Reshaping a nanobody against 5-formyltetrahydrofolate cyclo-ligase

A tyrosine on a helix marks this site on 5-formyltetrahydrofolate cyclo-ligase from Alphaproteobacteria, offering a ring to pack against and a hydroxyl for hydrogen bonds. The binder is a nanobody. All structures and outcomes here are computed predictions, untested by experiment.

Target sequence: MGMNLQNISDKKKSLRKTAIQERELTSKYKRDKFATKLVNISHHYLSDGAIIAGYYPIKTELDIMPLMKHLSIVGHKILLPCITDSKILEFRDWDINKAILTQNIYAIPEPIEGQLLIPDYVYVPALLYDKNKYRLGYGGGFYDATIDYYRKNFSTKFIGVCYPANIKNNIYHEKHDQKVDFVIDLGKKYIID

Starting nanobody: QVQLVETGGGLVQAGGSLRLSCVASGGTFSRYNMGWFRQAPGKERDFVAGILASNDVPYYQDSVKGRFTISRDNAKNTVYLQMNSLKPEDTAVYYCKAFSLPRRPGEPPINVWGRGTLVTVSS

The two are predicted to dock like this:
Amino acid sequence: MGMNLQNISDKKKSLRKTAIQERELTSKYKRDKFATKLVNISHHYLSDGAIIAGYYPIKTELDIMPLMKHLSIVGHKILLPCITDSKILEFRDWDINKAILTQNIYAIPEPIEGQLLIPDYVYVPALLYDKNKYRLGYGGGFYDATIDYYRKNFSTKFIGVCYPANIKNNIYHEKHDQKVDFVIDLGKKYIID
Amino acid sequence: QVQLVETGGGLVQAGGSLRLSCVASGGTFSRYNMGWFRQAPGKERDFVAGILASNDVPYYQDSVKGRFTISRDNAKNTVYLQMNSLKPEDTAVYYCKAFSLPRRPGEPPINVWGRGTLVTVSS
């Protein structure tokens, strides 16, 4: 007995609502602790001197800013995503110390200067990840389209990040949904690959 | 319609060099990102090297860094792959690809493959 497309869409909508509520309950202490854990585990999987795309954390997203600052200090080039007219994100070099950002049509800060570059690694935020490396995002489809494009055209690797409570055994996925390459489980200090 | 033709493949001994060329016809070459991919027997097609239209920045698979160089000549509508220090593991059919993101709403992405050129590296 399988779910039809409407049932999957309704399940995803309900899961998003629950995941957002769960994230709002995560204390500032826990959020800061997970941000630090993300920095500490990063040397296990990142190549030296890699070009790395992060994201600008908004609302209650896992705070990747300490990681991006650390990676910049140790010699990585840091990029941030920029919206295009397609659903495919582009990435611009961003000097984290100068912070010249402009809000896009979704009120998310993005760089307007800096060179367009192809990342070696992209950190992908989501509301949920599952053990098969599928994610549940905010419903815009940007990272699914982006993963498909970069995987077909480059050797970019995609790293899923979220709070450990938001890693589930199985979330529903559709035919066009894309897996990430691995997910960081900050609760267990383990990489789901 | 964009068409891509690869040349320069052949048989070479390990340690040798080859230069692949990919000539594009149709469309506006200077607007395309260009890439080289390869498919070894029994394997899936893998990225080898790419070069962006916007800034000519090259990108390489780790296994070819320092040995292969991608370049482009917009006047000749051609992308090159200089392959040095070749190894038997480099044996594959090499494919040229032209691709771009849409620049305007409703414009389809460009995603065109060449026919491939065989490179065989003997031990």

Numbering is sequential along each chain. The binder's CDR3 lies across that tyrosine, Tyr149, and the target's stretch from Asp85 to Glu90. CDR2 meets the target loop from Leu116 to Ile118, while framework Phe37 and Phe47 rest against the target's Asn153. Each trial alters the working design, the best so far. Replaced residues always belong to the binder, and the residues they touch to the target.

The first trial changes Leu101 to Gly in CDR3, removing a side chain that packs against the target's Ile88, Glu90 and Tyr149. Predicted affinity rises sharply, and this becomes the working design. Gly101 only grazes Tyr149, but its neighbours gain: the Ser100 backbone hydrogen-bonds to Tyr149, Pro102 packs on that tyrosine, and Arg103 reaches the target's Thr84. The leucine probably kept the loop from settling, so a residue in contact can still be an obstacle.

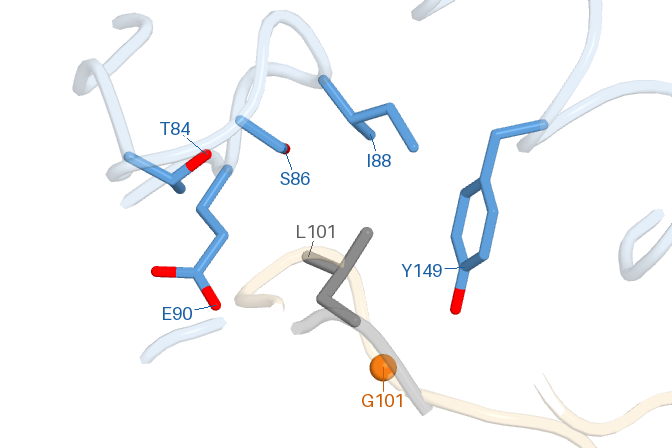
Leu101 to Gly near Ile88, Glu90 and Tyr149, with the old side chain gray, the new one orange and target residues blue. These views use one predicted model apiece and draw its polar contacts as dashes; only those that persist from model to model count as bonds in the text.

Next come Leu52 to Ala and Tyr59 to Phe in CDR2, with Phe99 to Trp in CDR3. Leu52 packs on Ile118 and Phe154, and Phe99 on Tyr149, Asn153 and Phe154. Tyr59 lies against Leu117 and Ile118 and hydrogen-bonds to the backbone of Leu116 and Ile118. Predicted affinity falls steeply, with no reliable pose. Lost nonpolar bulk, a missing hydroxyl or an oversized ring could each be responsible.

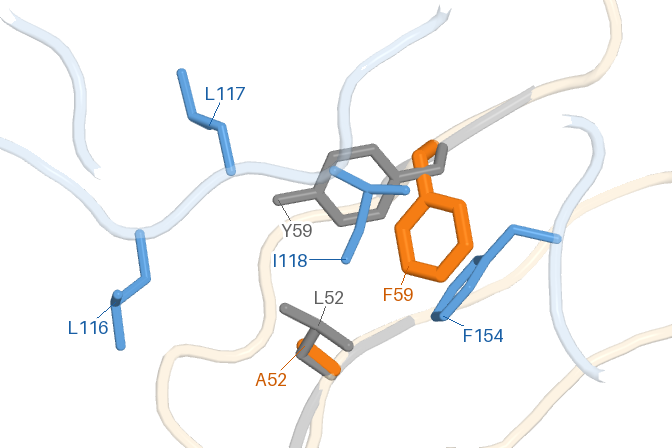
Tyr59 to Phe and Leu52 to Ala, overlaid on the earlier pose near Leu116, Leu117, Ile118 and Phe154.

Gly101 to Ala is then paired with Pro102 to Leu. The glycine skims Tyr149, while the proline packs on Ile88, Glu90 and Tyr149 and makes a backbone hydrogen bond to Ser86. The result is a large fall in predicted affinity, and the binder's placement becomes uncertain. Proline's ring restrains the backbone, so leucine may loosen the loop, though alanine's share is unknown.

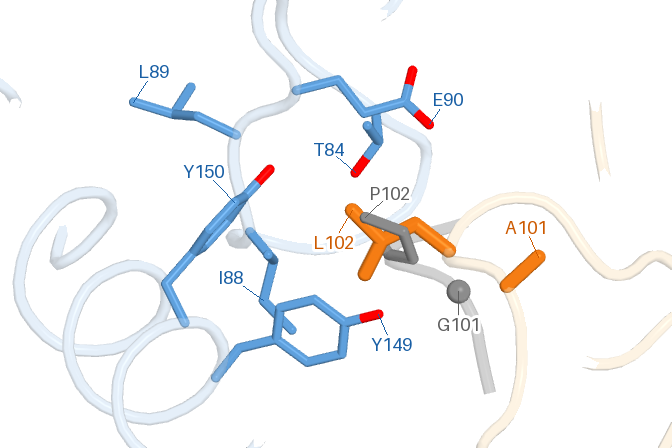
Pro102 to Leu and Gly101 to Ala, with the target's Thr84, Ile88, Glu90 and Tyr149.

The following trial changes only Ser54 to Val, at a CDR2 position with no consistent target contact. Predicted affinity drops a long way, and no dependable pose emerges. The contacts do not explain this.

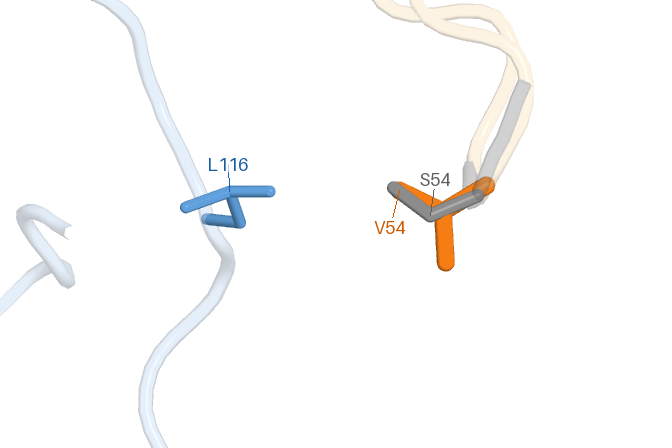
Ser54 to Val beside the target's Leu116.

Leu52 to Asn, Asn55 to Glu and Gly101 to Asp are tried together. Leu52 sits on Ile118 and Phe154, Asn55 in CDR2 hydrogen-bonds to the Leu116 backbone, and Gly101 brushes Tyr149. Predicted affinity falls heavily, leaving the complex ill defined. Asparagine plausibly suits the hydrophobic patch poorly, and the new acids may be costly to bury.

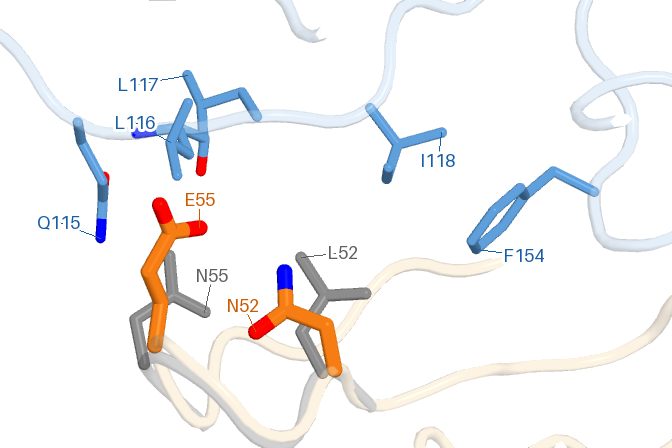
Asn55 to Glu and Leu52 to Asn, superimposed on the earlier pose near Leu116, Ile118 and Phe154.

Within CDR3, Lys97 to Gln accompanies Pro102 to Tyr. The lysine hydrogen-bonds to Asn153 and the backbone of Lys152, and the proline nestles against Ile88, Glu90 and Tyr149. A steep fall in predicted affinity follows, without a trustworthy pose. Glutamine lacks lysine's reach and charge, which probably suit the end of this target helix, and tyrosine may not fit the proline's niche.

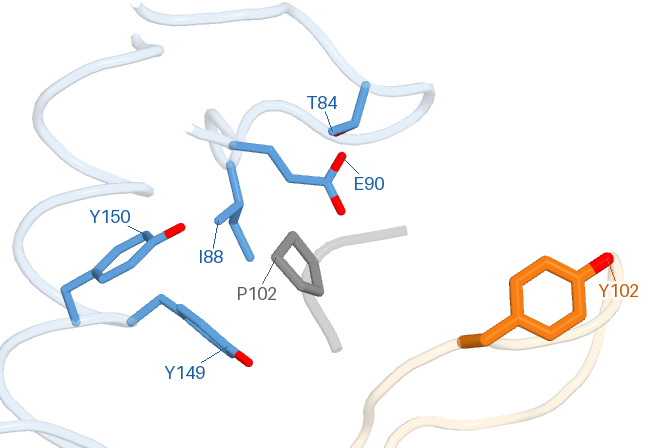
Pro102 to Tyr, placed on the earlier pose among Thr84, Ile88, Glu90, Tyr149 and Tyr150.

The next pair is Tyr59 to Arg and Phe99 to Tyr. The old rings cover Leu117 and Ile118, and Tyr149, Asn153 and Phe154, respectively. Predicted affinity falls far, and the binder cannot be placed with confidence. Both replacements bring new polar groups to largely nonpolar surfaces, which may be the trouble.

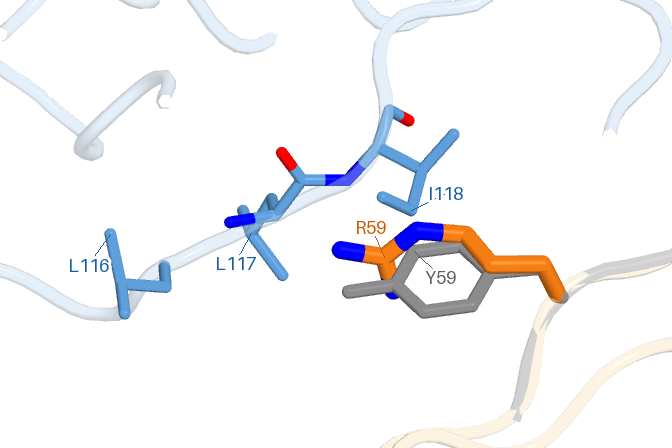
Tyr59 to Arg, overlaid on the earlier pose beside Leu116, Leu117 and Ile118.

Val57 to Tyr in CDR2 comes with Glu107 to Leu in CDR3. The valine packs on Gln115, while the glutamate has no lasting target contact. Predicted affinity rises, and both replacements enter the working design. Tyr57 spans Gln115 and Leu117, and the binder's Arg104 now packs on Asp85. Leu107 stays clear of the target. The broader ring is an appealing explanation, but an indirect effect of Leu107 cannot be excluded.

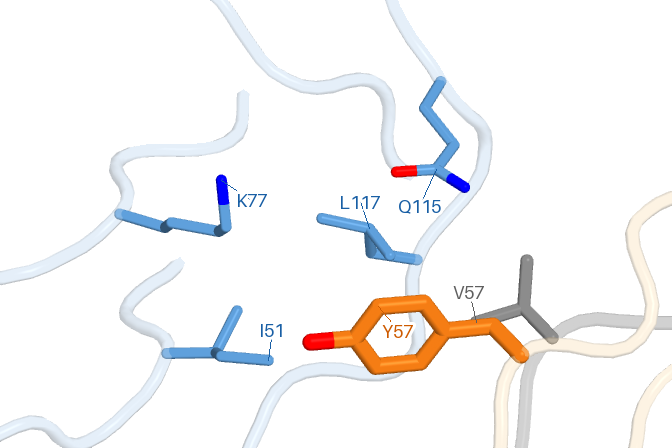
Val57 to Tyr, with the target's Ile51, Lys77, Gln115 and Leu117.

Ser54 to Val returns, alongside Gly101 to Pro and Asn111 to Asp in CDR3. Ser54 now grazes Leu116, Gly101 skims Tyr149, and Asn111 makes no regular contact. Predicted affinity rises, so all three are carried forward. Val54 packs on Leu116, Pro101 stays just in touch with Tyr149, and Asp111 brushes Lys152. The binder's Pro102 gains a backbone hydrogen bond to Thr84, although Phe47 loses its packing on Ser155 and Arg104 its packing on Asp85. Proline may stiffen the loop, and aspartate may complement the lysine's charge. Valine was costly alone in an earlier design, so either its effect depends on context or its companions outweigh it.

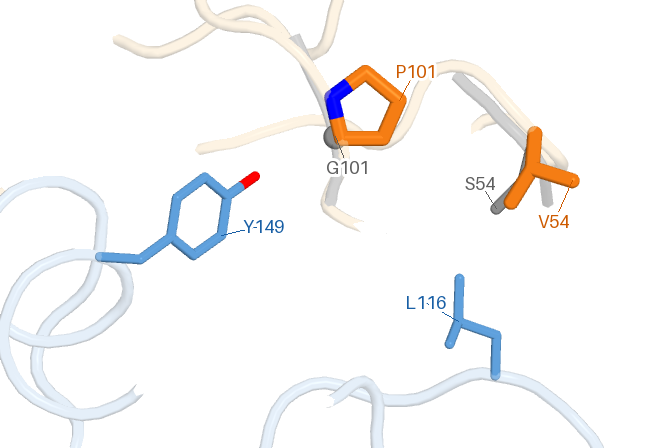
Ser54 to Val and Gly101 to Pro, with the target's Leu116 and Tyr149.

Phe99 to His is combined with Arg103 to Phe. Phe99 packs on Tyr149, Asn153 and Phe154. Arg103, in CDR3, rests on Thr84, hydrogen-bonds to the Ile83 backbone and forms a salt bridge with Glu90, despite the target's Arg92 nearby. Predicted affinity falls sharply. His99 hydrogen-bonds to Tyr149 and Asn153 but leaves Phe154, and Phe103 packs only on Asp85. The binder's Ser100 and Pro102 lose their backbone hydrogen bonds. Gains elsewhere, including Phe47 back on the target's Ser155, apparently cannot offset the lost salt bridge and loosened loop.

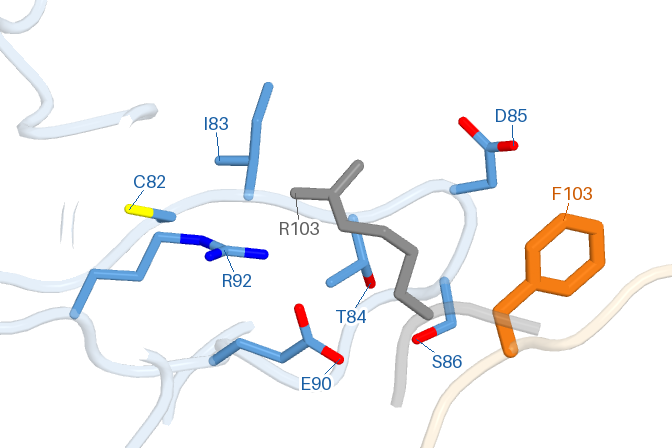
Arg103 to Phe, with the target's Ile83, Thr84, Asp85, Glu90 and Arg92.

Pro105 to Glu and Asp111 to Tyr replace CDR3 residues that lightly touch Asp85 and Lys152, respectively. Predicted affinity falls by a wide margin. Yet Glu105 packs on Lys87 and forms a backbone hydrogen bond with Asp85, while Tyr111 packs on Tyr149 and Lys152 and hydrogen-bonds to Asn153. The cost may lie elsewhere: the binder's Asn33 in CDR1 loses its hydrogen bond to Tyr149, and Tyr59 shifts toward Phe154, giving up Leu117 and its bond to the Ile118 backbone. New contacts seem to come at the expense of established ones.

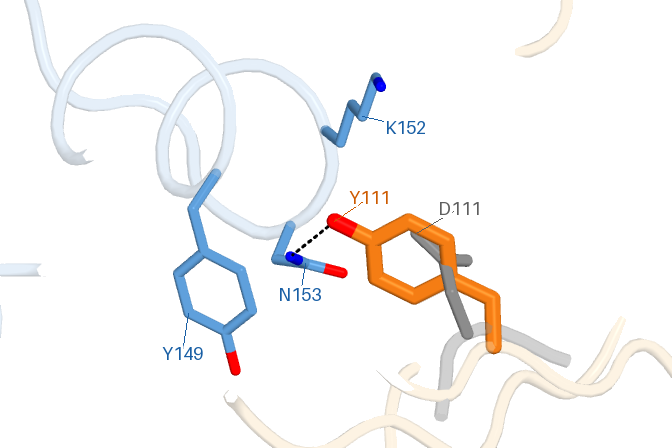
Asp111 to Tyr, with the target's Tyr149, Lys152 and Asn153.

Phe99 to Leu and Ser100 to Asp alter neighbours that meet Tyr149, the first through its ring, which also covers Asn153 and Phe154, the second through a backbone hydrogen bond. Predicted affinity plunges, and no convincing pose is found. Leucine is hydrophobic but lacks a flat face, and aspartate may disturb the loop.

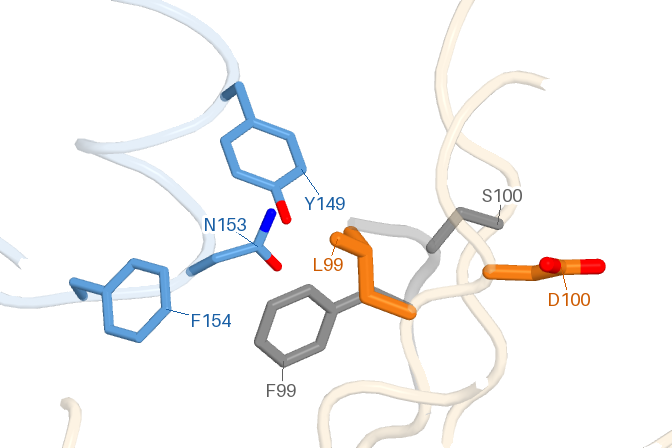
Phe99 to Leu and Ser100 to Asp, superimposed on the earlier pose near Tyr149, Asn153 and Phe154.

Another trial joins Tyr59 to Leu with Lys97 to His. Tyr59 packs on Leu117 and Ile118 and bonds to the Ile118 backbone, while Lys97 bonds to Asn153 and the Lys152 backbone. There is a large fall in predicted affinity, with the pose left in doubt. Leucine has no hydroxyl and histidine is shorter than lysine, so both polar anchors may be lost.

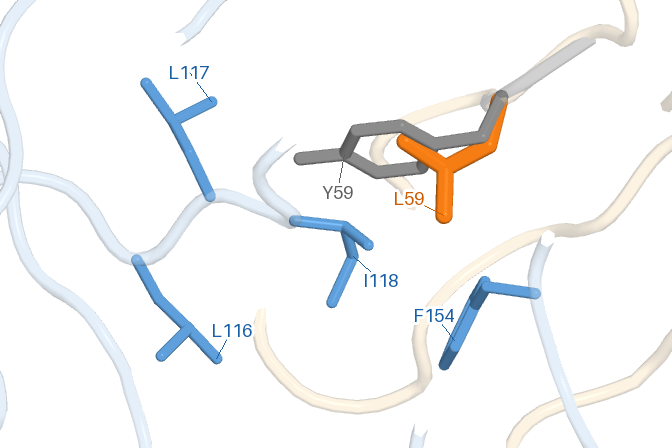
Tyr59 to Leu, placed on the earlier pose beside Leu116, Leu117, Ile118 and Phe154.

Tyr57 to Phe, Phe99 to Asn and Asp111 to Ser come next. Tyr57 rests on Leu117, Phe99 on Tyr149, Asn153 and Phe154, and Asp111 just reaches Lys152. Predicted affinity falls markedly, and the binder has no secure placement. Losing the ring at 99 is a plausible cause, though the other replacements may contribute.

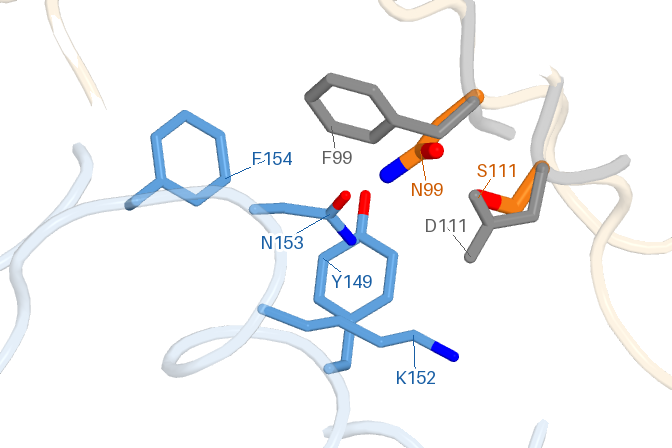
Phe99 to Asn and Asp111 to Ser, overlaid on the earlier pose near Tyr149, Lys152, Asn153 and Phe154.

Phe99 to Lys is tried with Pro101 to Asn. The phenylalanine lies against Tyr149, Asn153 and Phe154, and the proline grazes Tyr149. Predicted affinity drops steeply, with no credible pose. Lysine would put a charge among aromatic rings and near the target's Lys152, while asparagine would probably relax the loop.

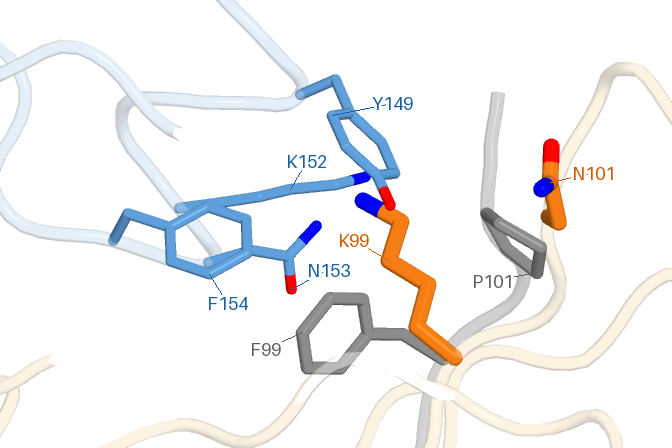
Phe99 to Lys and Pro101 to Asn, superimposed on the earlier pose near Tyr149, Lys152, Asn153 and Phe154.

The best design overall carries Ser54 to Val, Val57 to Tyr, Leu101 to Pro (by way of glycine), Glu107 to Leu and Asn111 to Asp. Its predicted affinity is far above that of the start, and its interface is modelled with confidence.

Final nanobody: QVQLVETGGGLVQAGGSLRLSCVASGGTFSRYNMGWFRQAPGKERDFVAGILAVNDYPYYQDSVKGRFTISRDNAKNTVYLQMNSLKPEDTAVYYCKAFSPPRRPGLPPIDVWGRGTLVTVSS

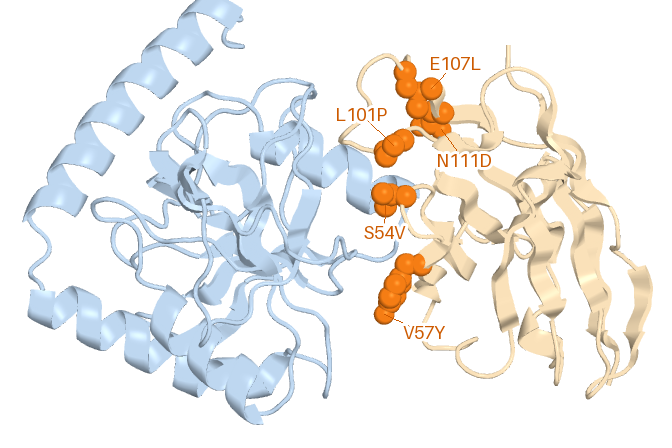
The whole final complex, target pale blue and binder pale orange, with side chains that differ from the start as orange spheres.

Around the target's Tyr149, Asn153 and Phe154, the predictions favor phenylalanine at binder position 99, supported by Phe37 and Phe47, with Lys97 bonding to the helix end. They favor glycine or proline over leucine at 101, seemingly letting Ser100 and Pro102 meet Tyr149, and an arginine at 103 to pair with the target's Glu90. Along the target's Leu116 to Ile118, they favor nonpolar and aromatic cover from Leu52, Tyr57 and Tyr59, with the last also bonding to the backbone. Val54 fits there only in the later context.

The predictions argue against charge on the hydrophobic patches, against new edge contacts that displace established ones, and against replacing binder residues Leu52, Tyr59, Lys97, Phe99, Pro102 or Arg103. Each of these was changed only alongside other replacements, so its individual importance remains an inference.